Side-chain swaps in a minibinder against a DjlA domain protein

A protein surface that mixes oily and charged side chains poses an awkward problem: a binder must cover the nonpolar patches without leaving polar groups cut off from both water and partners. The helical face considered here, on a co-chaperone DjlA N-terminal domain-containing protein from Thermoplasmata, had just such a mixture. All structures and outcomes below were computed, and none was checked by experiment.

Target sequence: MTQFDDICKEFEQLDPATFGAILREKSASVLSALSAITEDEETGAQVFLDFILMSMAADGKLAEAEFNLIKPGLEAFMGQEVPFEEAKRIFNKLQLNTNENKNVVDFMVDLLGQVSPQMKIDIITVCMLICAVDGRISGKEKAWIRQLIAE

The starting binder, an 81-residue minibinder that met the target with its first two helices, was: NEEEKEKKDFEFLLFFFKPLIKLAIKQIKKLAKKKDKKSKKKIKKYKEAAKTLLNKLISFTSNKDIKKILRDMIKFVDSLN

Folding the sequences together gives this model.
């Protein structure tokens, strides 16, 4: 049992109020940093949503609980409804292999690390919360998070 | 029909990947001005990220004109210093 596994269990056991508060706080922090990097709040939000979608796609399948977490924000941002079945179909087609995922994630983590080491911790925290939304972080999701941490 | 689904899926994926690709290109151009070893390593990483996203966009369309535009963008990314 590693220290990382203990941290994952901690996230899996968060009560809903604490889960939501941490997610909201860390998401706001990351969004602020991305808005500064992109010099545009709208583009910063788009990049943040991409980060969220990449963490959801870590095990190759879009879970409905994960999608429901972002669905209202996504629909508000896109100005249209996005049914879960459409998102699921696209995620299933997308299927990034390990190297493809690493290429994109390394870029995104490097960008946030340019702001501060704390910002890297904040985005990893957001990714872990999303993976834990249904009460369990899968083995594929753990492997993905380990890659983010090792960067 | 299948063609409309393909177009819808491509447009959905483009909505998410376009900002990332543009950001990667912008960061590569900034890094190219520095000319140190750390910047050269980052440029290589960022090129691979941009090309990964562009190749995925190519895989979501059967339109030959769109594929050519995306392949030309990959060549452009490769040419950045």
């Amino acid at each position: 049992m590693t220290q990382f596994d203990d941290i994952c269990k901690e996230f899996e056991q968060l009560d809903p109020a604490t889960f939501g508060a941490i997610l909201r706080e860390k998401s706001a922090s990351v969004l602020s940093a991305l808005s500064a990097i992109t010099e545009d709040e709208e583009t910063g939000a788009q990049v943040f949503l991409d980060f969220i979608l990449m963490s959801m796609a870590a095990d190759g399948k879009l879970a409905e609980a994960e999608f429901n977490l972002i669905k209202p924000g996504l629909e508000a941002f896109m100005g249209q409804e996005v049914p879960f079945e459409e998102a699921k179909r696209i995620f299933n087609k997308l299927q990034l292999n390990t190297n493809e995922n690493k290429n994109v994630v390394d870029f995104m983590v490097d960008l946030l690390g340019q702001v501060s080491p704390q910002m890297k911790i904040d985005i990893i925290t957001v990714c872990m919360l999303i993976c834990a939304v249904d009460g369990r972080i899968s083995g594929k999701e753990k492997a993905w998070i380990r890659q983010l941490i090792a960067e | 029909n299948e063609e409309e689904k393909e177009k819808k899926d491509f447009e959905f994926l483009l909505f998410f990947f376009k900002p990332l690709i543009k950001l990667a290109i912008k960061q590569i151009k900034k890094l190219a001005k520095k000319k140190d070893k750390k910047s050269k390593k980052k440029i290589k990483k960022y090129k691979e990220a941009a090309k990964t996203l562009l190749n995925k966009l190519i895989s979501f369309t059967s339109n030959k004109d769109i594929k050519k535009i995306l392949r030309d963008m990959i060549k452009f990314v490769d040419s950045l210093n």

Each trial made one swap in the parent sequence, meaning the best design up to that point.

Trial 1. Lysine went in place of the binder's Asp65, which sat on helix 3 with no lasting hold on the target. Computed against the parent sequence, the swap was flat for binding. The lysine found no partner either, so the charge reversal was probably too remote to matter.

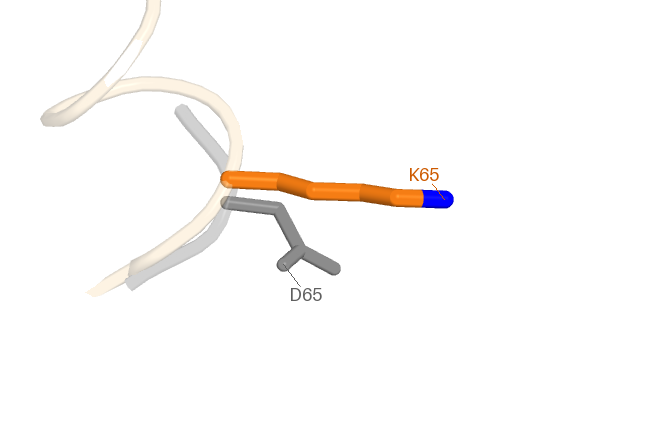
Lysine in place of Asp65, with the old side chain gray and the new one orange; target residues, blue in the close-ups, are too distant to appear here. Here and below, any dashes link polar atoms that lie close in one sampled model; a bond that most other predictions lack is treated as absent in the text.

Trial 2. Histidine in place of Asp9, on helix 1, replaced an acid that formed salt bridges with the target's Arg89 and Lys93 and touched its Ile90. This binder was predicted to stick about as well as the parent sequence. Only the Ile90 contact survived. The bridges apparently added little, as is common where water competes for charges.

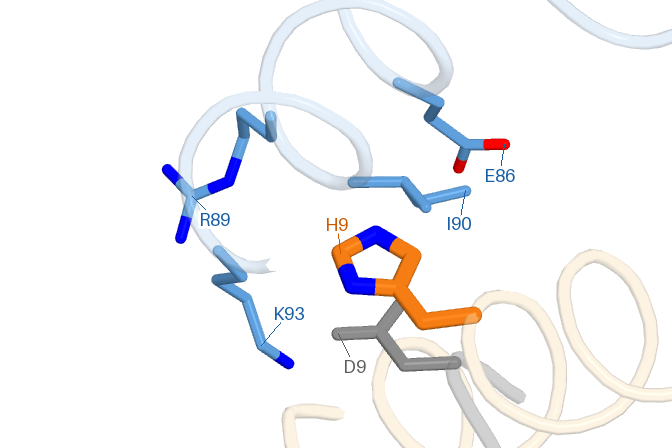
Histidine in place of Asp9, beside target Arg89, Ile90 and Lys93.

Trial 3. Valine went in place of Leu23, a helix 1 residue lying against the target's Thr38, Val47, Phe107 and Leu111. The complex was expected to be about as stable as before. The shorter side chain kept only Thr38 and Leu111, but new polar links from the binder's Lys26 and Lys30 to target Thr38 and Glu39 may have compensated.

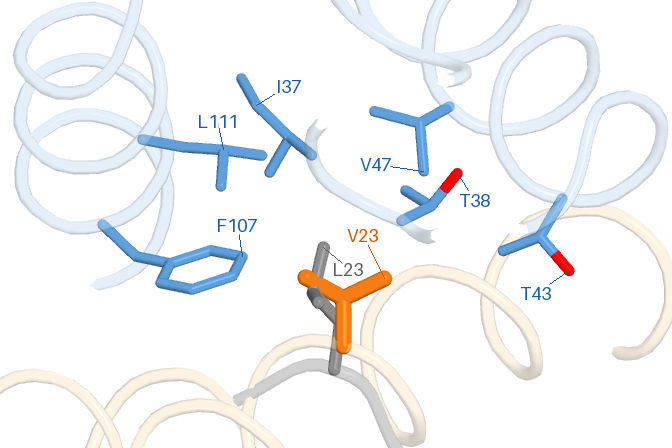
Valine in place of Leu23, among target Thr38, Val47, Phe107 and Leu111.

Trial 4. Lysine was tried in place of Thr52, on helix 2, which touched the target's Glu100 and Val104 and hydrogen-bonded to its Asn103. In the model, engagement with the target faded sharply. Lysine retained both contacts and traded the Asn103 bond for one to the Glu100 backbone, forming no salt bridge. A long, charged chain may have fitted poorly beside Val104.

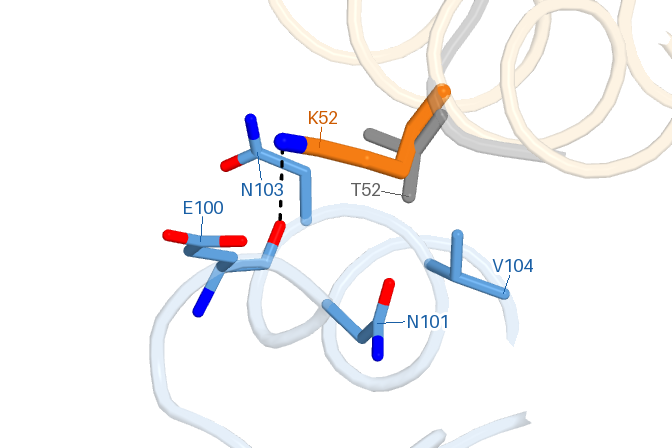
Lysine in place of Thr52, near target Glu100, Asn103 and Val104.

Trial 5. Histidine in place of Lys8 altered a helix 1 position that made a salt bridge with the target's Glu86. Affinity was estimated to be close to that of the parent sequence. Histidine leaned against the same glutamate and hydrogen-bonded to it, suggesting that a full positive charge was unnecessary.

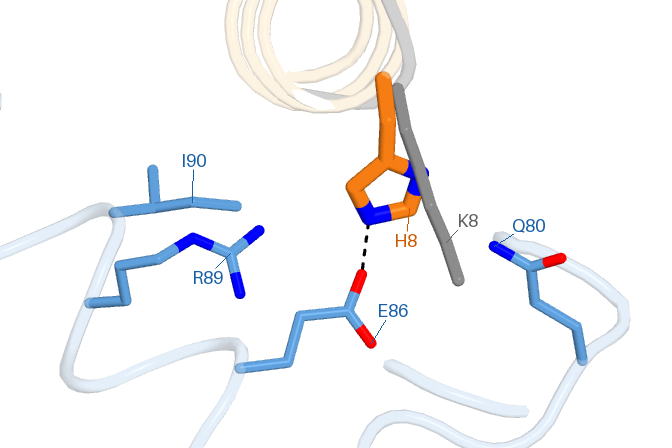
Histidine in place of Lys8, with target Glu86, Arg89 and Ile90.

Trial 6. Arginine went in place of Leu20, which rested on the target's Asp50 and Met108 from the middle of the helix 1 interface. The computed effect on binding was strongly negative. Yet arginine gained a salt bridge to Asp50, a hydrogen bond to the Val104 backbone and contact with Phe107. These probably could not repay the cost of fitting a large, charged group among nonpolar neighbors.

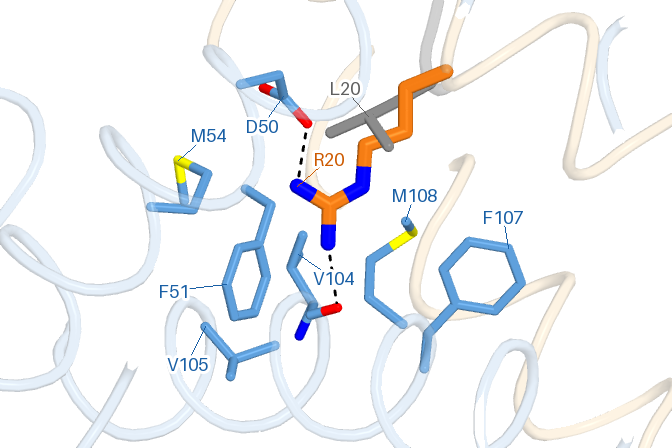
Arginine in place of Leu20, among target Asp50, Val104, Phe107 and Met108.

Trial 7. Valine in place of Thr52 kept the branched shape that met the target's Glu100 and Val104 but removed the hydroxyl that bonded to its Asn103. The binder was modelled as holding on about as well as the parent sequence. Both packing contacts remained. Since lysine and valine each lost the Asn103 bond, size or charge better explained the lysine result.

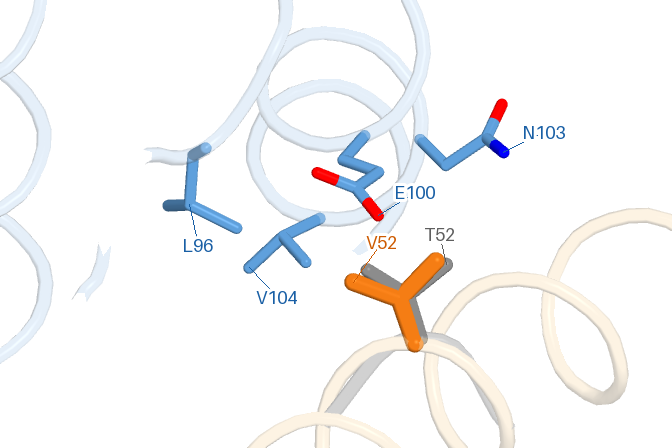
Valine in place of Thr52, near target Glu100, Asn103 and Val104.

Trial 8. Tyrosine went in place of Pro19, whose small ring on helix 1 sat against the target's Gln46. The complex was predicted to be less stable. Tyrosine kept that contact, reached Thr43 and hydrogen-bonded to Glu42, while the binder's Phe16 lost target Leu49. Proline's compact shape or its effect on the helix may have been worth more than the added reach.

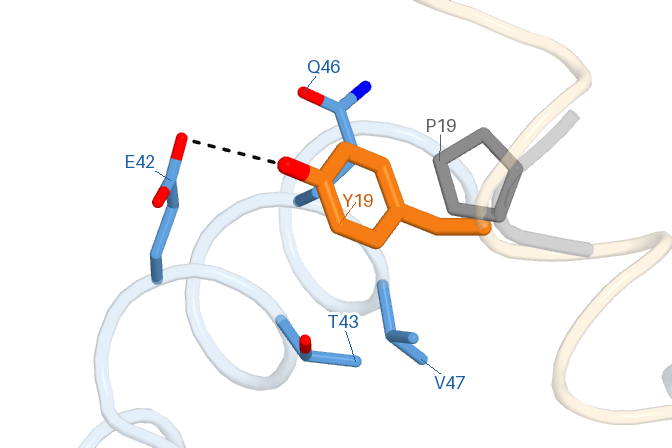
Tyrosine in place of Pro19, beside target Glu42, Thr43 and Gln46.

Trial 9. Tryptophan in place of Leu20 set a large ring where leucine had touched the target's Asp50 and Met108. Predicted engagement weakened. Tryptophan added Val47, Phe107 and Leu111 and a hydrogen bond to Asp50, but, as with arginine, the binder's Leu23 lost target Val47. Both results suggested limited room, with charge perhaps an extra burden for arginine.

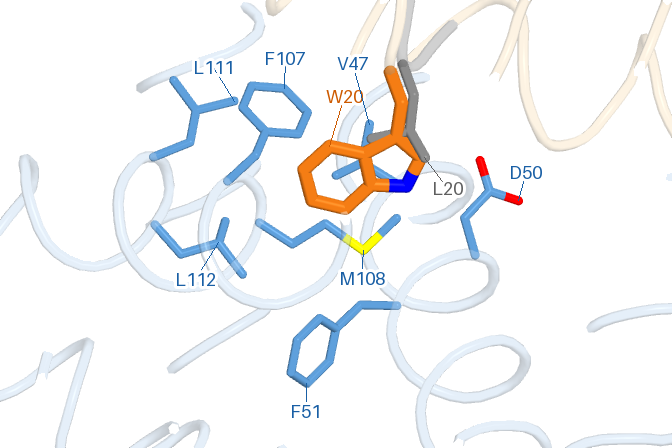
Tryptophan in place of Leu20, among target Val47, Asp50, Phe107, Met108 and Leu111.

Trial 10. Histidine went in place of Lys26, the helix 1 salt-bridge partner of the target's Glu39. The estimated affinity stayed near that of the parent sequence. Histidine made no persistent contact, so this ion pair at the edge of the site seemed dispensable.

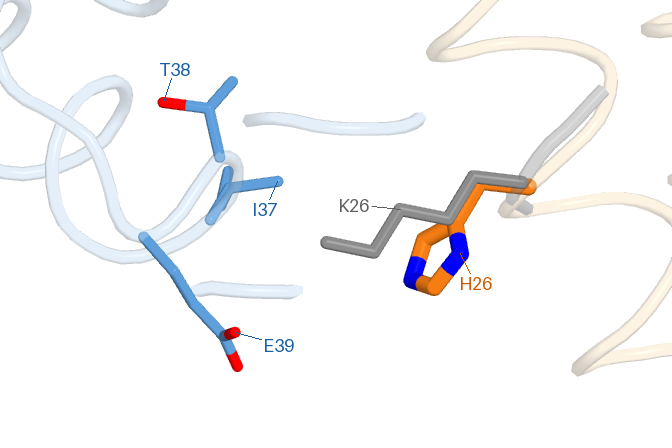
Histidine in place of Lys26, near target Ile37, Thr38 and Glu39.

Trial 11. Methionine was tried in place of Gln27, which lay against the target's Leu111 farther along helix 1. Relative to the parent sequence, the swap was computed to be negative for binding. Methionine left Leu111 and only grazed Gln114, and the binder's Tyr46 lost its hydrogen bond to that target glutamine. The original amide may have helped organize this partly polar corner.

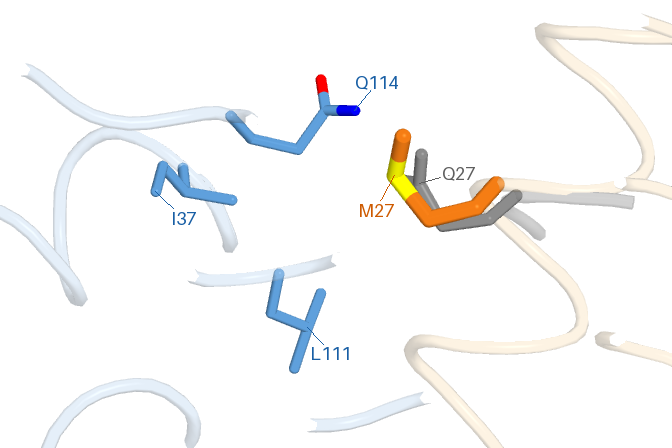
Methionine in place of Gln27, with target Ile37, Leu111 and Gln114.

Trial 12. Glycine in place of Lys8 removed the side chain that paired with the target's Glu86. The binder was expected to attach as well as the parent sequence did. Glycine had no stable contact with the target, which, together with the histidine result, implied that this position contributed little.

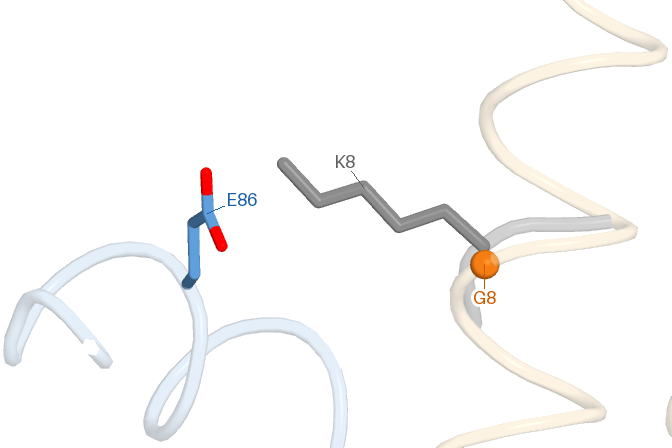
Glycine in place of Lys8, opposite target Glu86.

Trial 13. Tyrosine went in place of Lys56, on helix 2. The lysine had touched the target's Leu94 and Leu96, hydrogen-bonded to the backbone of Leu94 and Gln95, and formed a salt bridge with Glu100. The complex was predicted to be more stable, and this variant became the parent sequence. Tyrosine gave up the bridge but kept the Leu94 backbone bond, nestled against Leu94, Asn97 and Asn101, and hydrogen-bonded to Asn101. A rigid ring with a polar tip probably suited this mixed surface better than a flexible, charged chain.

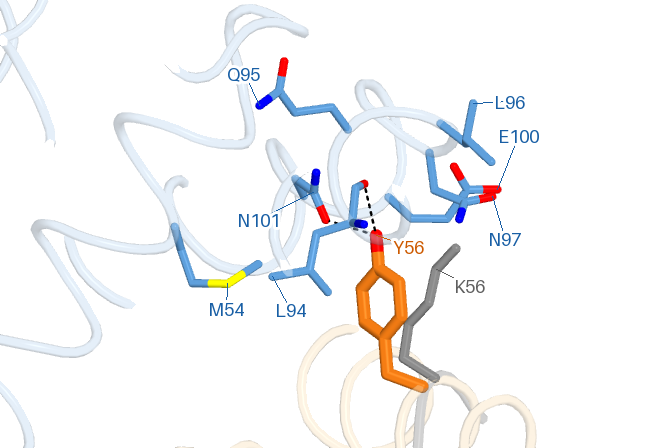
Tyrosine in place of Lys56, among target Leu94, Asn97, Glu100 and Asn101.

Trial 14. With Tyr56 carried forward, threonine went in place of Pro19, the binder residue next to the target's Gln46. Modelled engagement fell steeply. The binder shifted on the target, threonine met Val47 instead, and the backbone of the binder's Phe15 lost a hydrogen bond to Gln46. As both a large and a small replacement had fared worse, proline's backbone constraint may have helped seat helix 1.

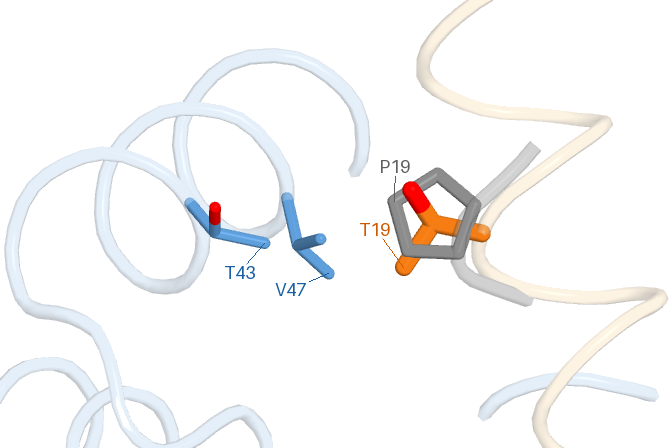
Threonine in place of Pro19, with the old binder overlaid on the new pose, near target Thr43 and Val47.

Trial 15. Histidine went in place of Phe17, on helix 1, which in the parent sequence touched only the target's Met54. Affinity was estimated to be higher, and the swap was kept alongside Tyr56. Histidine held on to Met54 while also touching and hydrogen-bonding to Asp50. It likely preserved the flat ring's packing while giving the acid a partner that phenylalanine could not supply.

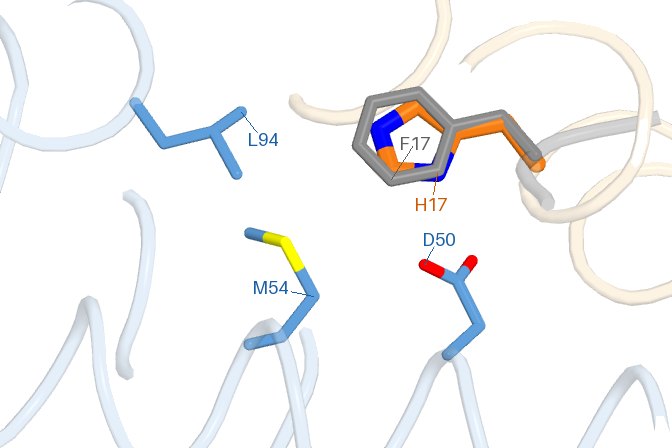
Histidine in place of Phe17, with target Asp50, Met54 and Leu94.

Trial 16. Phenylalanine went in place of the binder's Leu53, on helix 2, which rested against the target's Met54 and Val104. The computed result was strongly negative for binding, so leucine stayed. The ring kept only Val104, while the binder's His17 and Leu20 lost packing against target Asp50 and Phe107, respectively. Its bulk probably disturbed the fit of neighboring side chains.

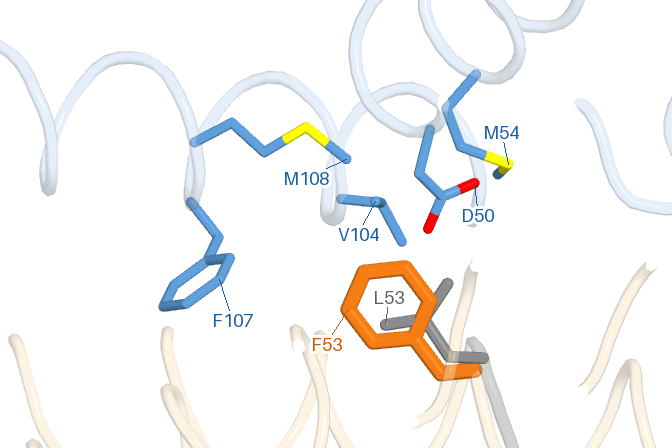
Phenylalanine in place of the binder's Leu53, among target Asp50, Met54, Val104 and Phe107.

The best design carried two swaps, tyrosine in place of Lys56 and histidine in place of Phe17. It was predicted to bind far better than the starting design, with a confidently modelled interface.

Final sequence: NEEEKEKKDFEFLLFFHKPLIKLAIKQIKKLAKKKDKKSKKKIKKYKEAAKTLLNYLISFTSNKDIKKILRDMIKFVDSLN

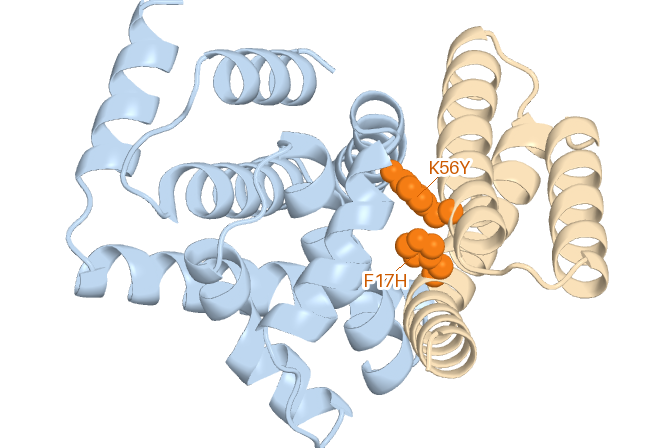
The whole final complex, with the target pale blue, the binder pale orange and the swapped side chains His17 and Tyr56 as orange spheres.

For this target, the predictions favored a closely fitted nonpolar center bordered by rings that could also hydrogen-bond. On the binder, that meant leucine at positions 20 and 53, facing target Phe107, Met108, Met54 and Val104; histidine at 17 for target Asp50; and tyrosine at 56 for target Leu94, Asn97 and Asn101. Proline was preferred at 19, glutamine at 27, and a small branched residue at 52. The binder's Phe12, Phe15, Phe16, Tyr46 and Phe60 also lined the interface, though no swap tested them.

The binder's peripheral charges at 8, 9 and 26 could each be given up with little predicted effect, and valine was tolerated at 23. The predictions argued against extra bulk at 20 or 53, long charged chains at 20 or 52, and replacing Pro19, even when a swap offered additional contacts.